The target, a tetratricopeptide repeat protein from Actinomyces israelii: MFNSSHTKMAGCHVNAGWALGVLGRFEEALTEYREALDIYRKLPNVDQDRGDCLLRVGSVLYRDGRFEGARESYCKALEVYRRLKGAEGRQVVCLVNIGTVQVMLDRYAEALASWGEALEVYRRVGDGQEDQGDCLEEGMRELRDAMRSHEEDAR

The starting binder, a 124-residue nanobody: QVQLVESGGGLVQAGGSLTLSCVASGRSIRLFFMGWFRQAPGKEREFVAAISGYYGRTNYADSVKGRFTISRDDAKNTVYLQMNSLKPEETAVYYCAAIVFISKTRNANSYDYWGQGTQVTVSS

Structure prediction before any mutation:
Amino acid sequence: MFNSSHTKMAGCHVNAGWALGVLGRFEEALTEYREALDIYRKLPNVDQDRGDCLLRVGSVLYRDGRFEGARESYCKALEVYRRLKGAEGRQVVCLVNIGTVQVMLDRYAEALASWGEALEVYRRVGDGQEDQGDCLEEGMRELRDAMRSHEEDAR
Amino acid sequence: QVQLVESGGGLVQAGGSLTLSCVASGRSIRLFFMGWFRQAPGKEREFVAAISGYYGRTNYADSVKGRFTISRDDAKNTVYLQMNSLKPEETAVYYCAAIVFISKTRNANSYDYWGQGTQVTVSS
């Protein structure tokens, strides 16, 4: 009963954070998400909710252009999901987002590594969505070849 | 942060042509997947065309194939949409959008950066 009340309270903060993020009120959204995270830290069996909240924090920071903070929050979400059974899809989302942030930070080799790990996770689970893996492979090839072309032009 | 500004819209007779431009600022778009979407009054935003960054591979909605051409000039940080043989039902606000290279996508919800749009009106 007590844990159910706290879970509902955290859910309200998450919903408020999402709505504020839609409105572009990013600092207010982050405040709500951090309140939810404070509640989740005290509750058992909410690791998926905590991971999902960290993912949302990363996305708000990304939209606000705070790329290093976004990367840190996505990495924390990834750590949570790696400990959860059946969260491989969420791991892929985190790794794709981490790589995307790394491109925005001009860390292209790191981005390729993050996307490479996403592809490995995707292939290990094998859900039959061939176009998702193909799209990731194509994006990685585009980035890799763009990096090589830039290096050759600079010679 | 990438800022996108569309231009080139206006009023055109059915069967006519227009070229839309999308100028990006804030950073180079050469690693970005660039797309054009359109939204007619009372309808959902729909995919028109996309172009990949390095290879420049193009993808078109079936309704515009053969009539529209997407292109990019990374030196000018600009993407173009050449629209030929325009039809009245293609009256809409046209939007430029961008996403970092992680997939080809026709889904508007996948794009991170959007312009404010340019109105295209095709009269009978």
């Amino acid at each position: 009963m007590f844990n159910s009340s706290h879970t509902k309270m955290a859910g309200c903060h998450v919903n408020a954070g999402w709505a504020l993020g839609v409105l572009g009120r990013f600092e207010e959204a982050l405040t709500e998400y951090r309140e939810a995270l404070d509640i989740y830290r005290k509750l058992p069996n909410v690791d998926q909710d905590r991971g999902d909240c960290l993912l949302r924090v990363g996305s708000v920071l990304y939209r606000d252009g705070r790329f290093e903070g976004a990367r840190e929050s996505y990495c924390k979400a990834l750590e949570v999901y790696r400990r959860l059974k059946g969260a491989e899809g969420r791991q892929v989302v985190c790794l794709v987002n981490i790589g995307t942030v790394q491109v925005m930070l001009d860390r292209y080799a790191e981005a390729l590594a993050s996307w490479g790990e996403a592809l490995e996770v995707y292939r290990r689970v094998g859900d039959g969505q061939e176009d998702q893996g193909d799209c990731l492979e194509e994006g990685m090839r585009e980035l890799r070849d763009a990096m090589r072309s830039h290096e050759e032009d600079a010679r | 942060q990438v800022q996108l500004v569309e231009s080139g819209g206006g009023l055109v007779q059915a069967g006519g042509s227009l070229t839309l431009s999308c100028v990006a600022s804030g950073r180079s778009i050469r690693l970005f997947f660039m797309g054009w979407f359109r939204q007619a009054p009372g309808k959902e935003r729909e995919f028109v065309a996309a172009i990949s960054g390095y290879y420049g591979r193009t993808n078109y909605a079936d309704s515009v194939k053969g009539r529209f051409t997407i292109s990019r000039d990374d030196a000018k940080n600009t993407v173009y949409l050449q629209m030929n043989s325009l039809k009245p039902e293609e009256t809409a606000v046209y939007y430029c959008a961008a996403i970092v290279f992680i997939s080809k996508t026709r889904n508007a919800n996948s794009y991170d950066y959007w312009g404010q749009g340019t109105q295209v009106t095709v009269s009978s």

The site was mostly helical, with a hydrophobic patch around target Val103, Met104 and Tyr108 and an acidic stretch at target Glu138, Glu142 and Asp145. All structures and effects on binding were computed, not measured. Numbering is sequential along each chain, not by an antibody scheme.

Phe101His/Tyr113Phe changed two CDR3 residues: Phe101 had grazed target Trp115 and Gly139, and Tyr113 target Tyr62, Phe67 and Met104. Set against the start, the variant was predicted to be a roughly equivalent binder and was not kept. His101 remained peripheral, while Phe113 settled against target Tyr62 and Met104 to no evident net benefit.

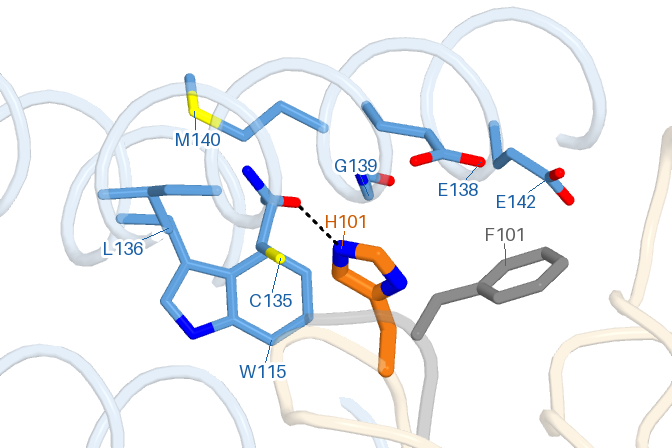
Phe101His near target Trp115, Gly139 and Glu142, with the old side chain gray, the new one orange and target residues blue. Dashes in these pictures mark polar contacts in a single prediction; the discussion ignores those that don't recur across predictions.

Phe32Tyr/Tyr113Asn altered Phe32 in CDR1, which had rested on target Met104, and the lightly engaged Tyr113. The pair yielded a looser binder in the model. Tyr32 only brushed target Met104, and Asn113 made no lasting contact. More polar side chains probably suited this methionine poorly, though neither edit was isolated.

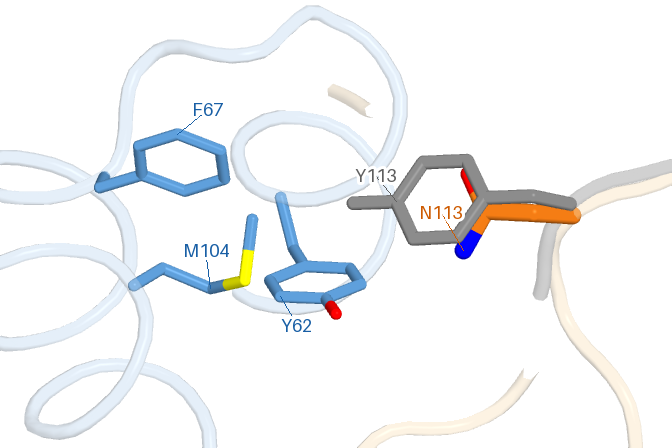
Tyr113Asn beside target Tyr62, Phe67 and Met104.

Ser103Leu replaced a CDR3 serine that had skimmed target Cys135. Adding it was expected to make binding little different, and the start remained the current lead. Leu103 lay against target Gln132, and binder Val100 gained contact with target Met104. A polar glutamine perhaps offered leucine little hydrophobic surface to bury.

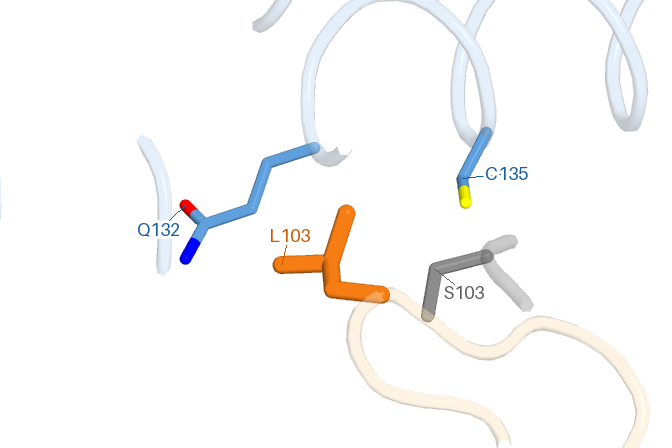
Ser103Leu near target Gln132 and Cys135, with the old binder laid onto the new pose.

Arg27Lys/Phe101Ile edited CDR1 and CDR3. Arg27 had packed against target Met104, hydrogen-bonded to its backbone and formed a salt bridge with target Asp106; Phe101 had only grazed the surface. The edits rendered the binder stickier in the prediction, and the variant became the current lead. Lys27 preserved arginine's interactions, Ile101 packed against target Glu142, and binder Leu31 lost target Leu143. Isoleucine may have fitted better than the ring, but either edit could have been responsible.

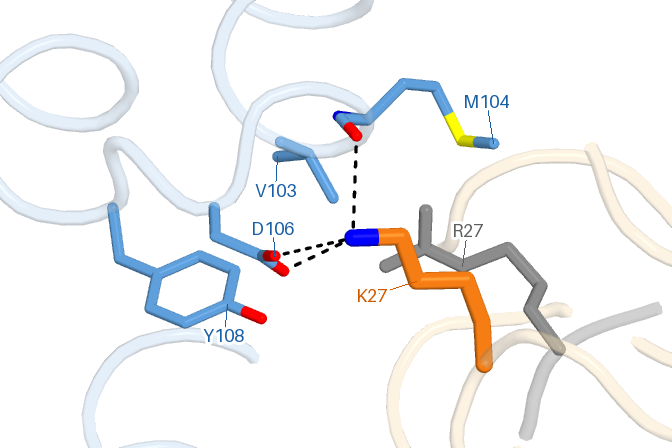
Arg27Lys among target Val103, Met104, Asp106 and Tyr108.

Lys27Glu/Arg30Met changed two CDR1 charges. Lys27 had paired with target Asp106, while Arg30 had paired with target Asp153 and hydrogen-bonded to target Ser149 and His150. Against the current lead, the variant was predicted to be a far weaker binder. It could not be placed reliably, so its contacts were unknown. Removing both positive charges, and putting a negative one near an aspartate, was a plausible cause.

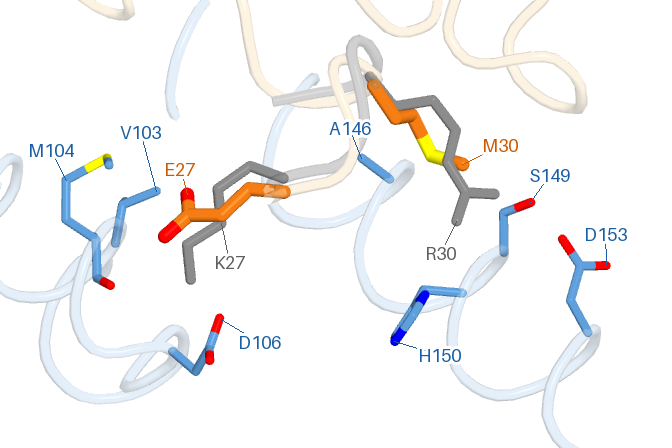
Lys27Glu/Arg30Met laid onto the earlier design's pose, near target Asp106, His150 and Asp153.

Ile102Val shortened a CDR3 residue lying against target Trp115, Leu136 and Gly139. It yielded a binder computed to be about equivalent to the current lead, and isoleucine stayed. Val102 lost target Gly139 but held the two hydrophobic partners, which apparently sufficed.

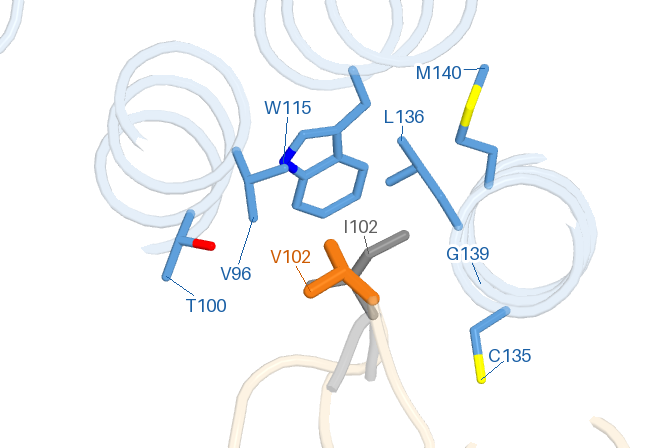
Ile102Val beside target Trp115, Leu136 and Gly139.

Tyr54Ile/Tyr55Ser removed two CDR2 rings. Tyr54 had covered target Glu142, Asp145, Ala146 and Ser149; Tyr55 had lain along target Arg141 and Glu142 and hydrogen-bonded to target Asp145. Adding the pair was expected to leave binding much the same, and it was not kept. Both backbones still bonded to target Glu142, Ser55 added its own bond there, and Ile54 retained target Asp145 and Ala146. The rings therefore seemed dispensable.

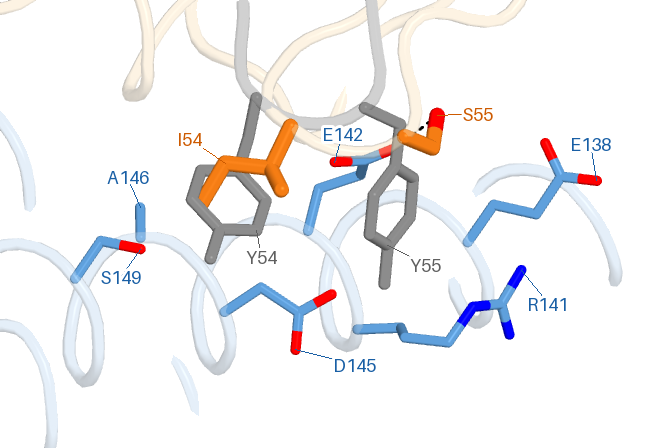
Tyr54Ile/Tyr55Ser along target Arg141, Glu142, Asp145 and Ala146.

Leu31Phe/Tyr113Trp enlarged Leu31 in CDR1, which had touched target Tyr108, and Tyr113, which by then hydrogen-bonded to target Tyr62 and rested on target Met104. The edits rendered the modelled binder stickier, and both were carried forward. Phe31 spread across target Tyr108, Leu143, Ala146, Met147 and His150, while Trp113 covered target Phe67 and Met104. Binder Lys27 shifted its hydrogen bonding to target Tyr108 and the backbone of target Val103. Larger rings probably buried more hydrophobic surface, though their shares could not be separated.

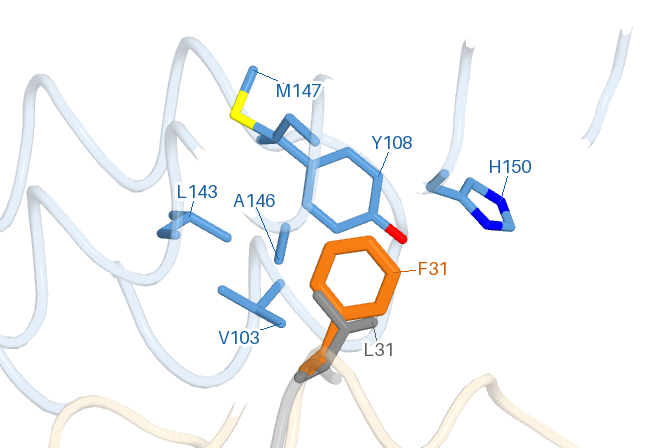
Leu31Phe among target Tyr108, Leu143, Ala146, Met147 and His150.

Val100Ile/Asp112Phe changed CDR3, where Val100 had nestled among target Thr100, Val103, Met104 and Trp115, and Asp112 had leaned on target Tyr62. Set against the current lead, the variant was a far weaker binder by prediction. Ile100 kept valine's partners and Phe112 lay on target Phe67 and Met104, but binder Lys27 and Phe32 both lost their packing on that methionine. The added bulk may have displaced CDR1.

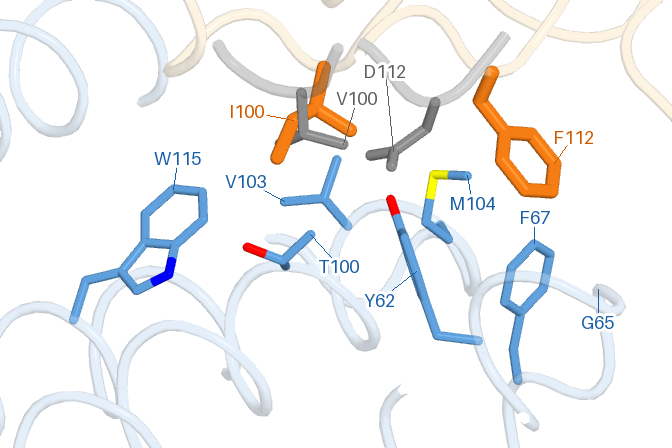
Val100Ile/Asp112Phe near target Tyr62, Phe67, Met104 and Trp115.

Val100Leu changed only the valine in that same hydrophobic cluster. It yielded a looser binder in the calculation. Leu100 kept target Thr100, Val103 and Met104 but lost target Trp115, while CDR2 gained contacts with target Glu142. The spot seemed to prefer valine's compact, branched shape.

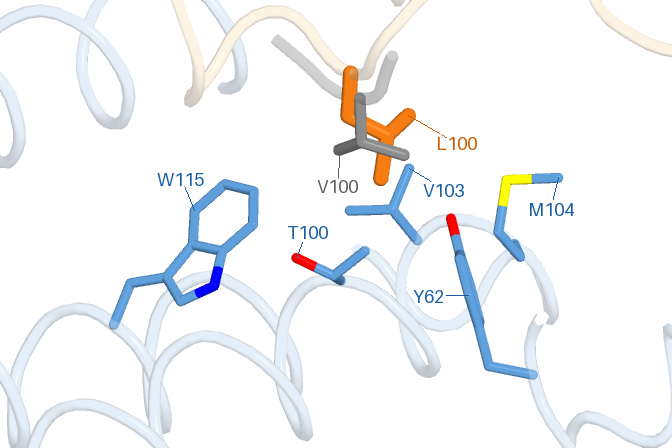
Val100Leu among target Thr100, Val103, Met104 and Trp115.

Arg30Pro/Phe31Leu replaced the arginine bridging to target Asp153 and the ring lying between target Tyr108 and His150. Adding these edits was expected to make binding much weaker. Pro30 had no persistent contact, and Leu31 reached only target Val103 and Tyr108. The lost salt bridge and reduced packing probably both mattered, and proline may also have distorted the loop.

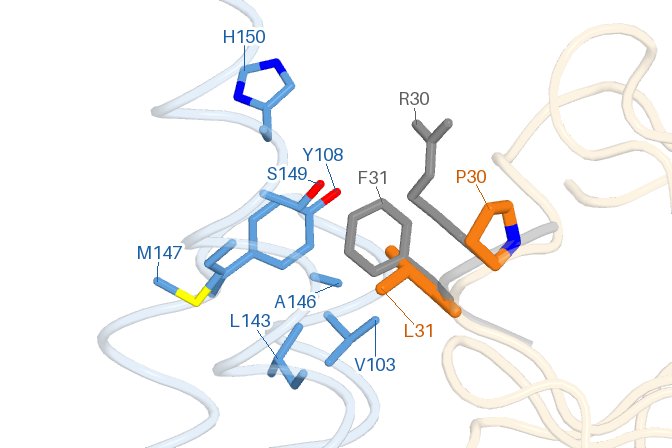
Arg30Pro/Phe31Leu near target Tyr108, Leu143, Ser149 and His150.

Gly53Val added a side chain at a CDR2 position that had scarcely reached target Glu142. It rendered the binder far less sticky in the model. Val53 packed against that glutamate and bonded to it through the backbone, but binder Ile101 traded target Glu142 for target Trp115, which binder Ile102 lost. Crowding here appeared to unsettle CDR3 despite the new local contacts.

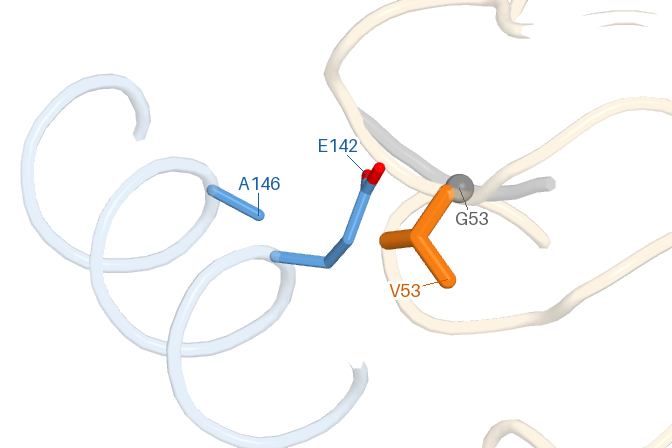
Gly53Val beside target Glu142 and Ala146.

Arg57Ser replaced the CDR2 arginine that had formed a salt bridge with target Glu138. The variant was predicted to bind about as well as the current lead, and arginine stayed. Ser57 made no stable contact, suggesting that the bridge contributed little, as is common for ion pairs exposed to water.

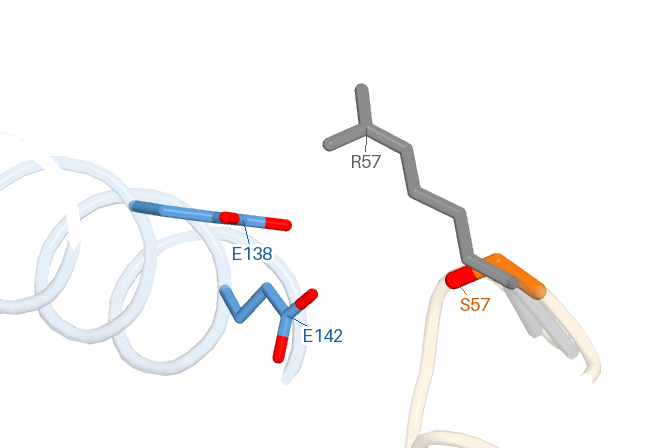
Arg57Ser near target Glu138 and Glu142.

Tyr55Pro replaced a CDR2 tyrosine that had rested on target Glu142 and hydrogen-bonded to target Asp145. It yielded a tighter predicted binder, which became the current lead. Pro55 only brushed target Arg141; binder Arg30 regained a hydrogen bond to target Ser149, which binder Tyr54 stopped touching. These contacts did not readily explain the gain. Proline may have held the loop in a favorable shape.

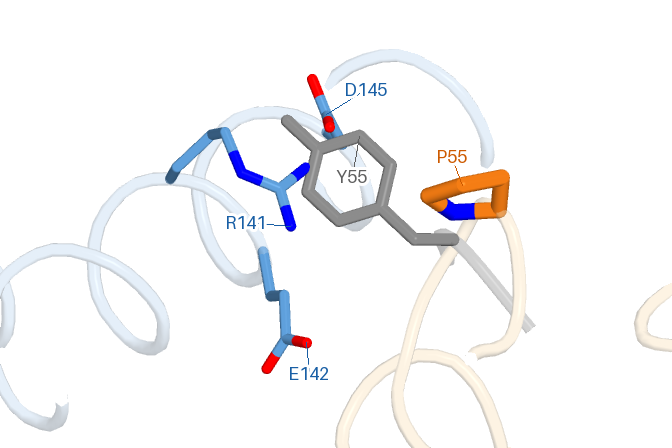
Tyr55Pro beside target Arg141, Glu142 and Asp145.

Ile102Val was tried again on this lead, where Ile102 still lay against target Trp115, Leu136 and Gly139. Adding it was expected to make little difference to binding, and it was not kept. Val102 retained only target Trp115, suggesting that this was the more important contact.

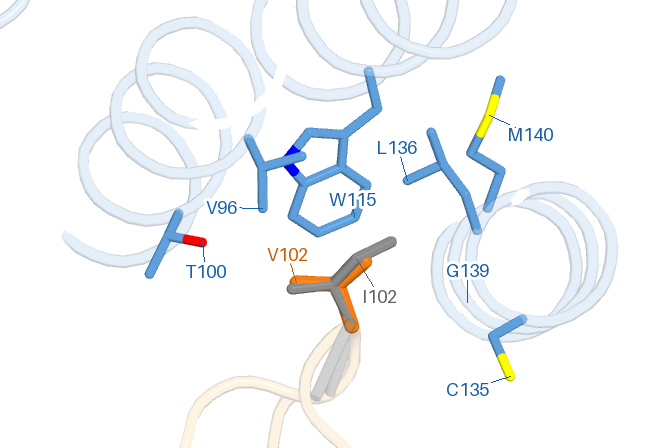
Ile102Val near target Trp115, Leu136 and Gly139.

Arg30Met/Val100Arg removed the charge paired with target Asp153 and introduced one where valine had met target Val103, Met104 and Trp115. The edits rendered the binder far less sticky by computation, and no trustworthy pose emerged. A lost salt bridge and a bulky charge in a hydrophobic cluster were both plausible causes.

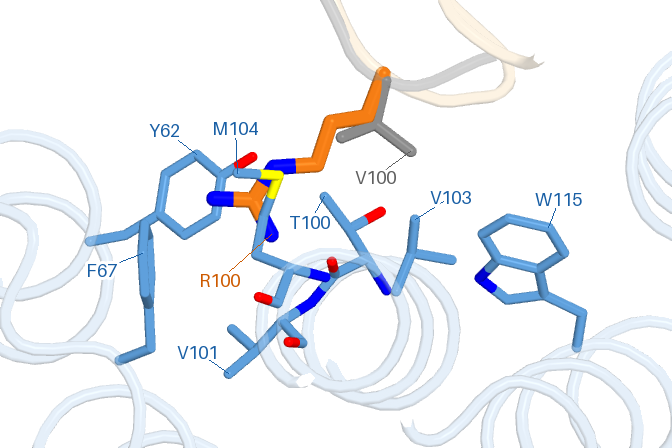
Val100Arg laid onto the earlier design's pose, among target Thr100, Val103, Met104 and Trp115.

The best design overall carried Arg27Lys/Leu31Phe/Tyr55Pro/Phe101Ile/Tyr113Trp. It was predicted to bind far better than the start, with a confidently modelled interface.

Its sequence: QVQLVESGGGLVQAGGSLTLSCVASGKSIRFFFMGWFRQAPGKEREFVAAISGYPGRTNYADSVKGRFTISRDDAKNTVYLQMNSLKPEETAVYYCAAIVIISKTRNANSYDWWGQGTQVTVSS

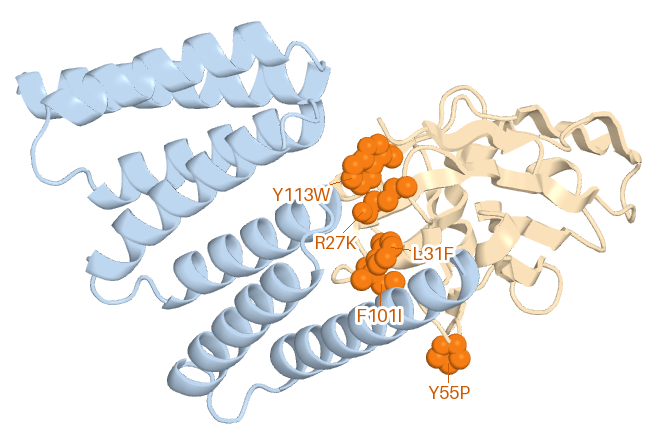
The final complex, with the target pale blue, the binder pale orange and side chains that differ from the start as orange spheres.

The predictions favored a binder with well-fitted hydrophobic residues flanked by positive charges. In CDR1, that meant lysine or arginine at 27 for target Asp106, arginine at 30 for target Asp153, and phenylalanines at 31 and 32 for the patch around target Tyr108 and Met104. In CDR3, they favored valine at 100, isoleucine at 101, isoleucine or valine at 102 against target Trp115, and tryptophan at 113. The preferences in CDR1 and at 101 and 113 rested on paired edits. CDR2 did best with glycine at 53 and proline at 55, while its tyrosine rings and Arg57 seemed replaceable. The changes to avoid were stripping CDR1 of positive charge, adding bulk at binder positions 53 or 100, and making the residues around target Met104 more polar.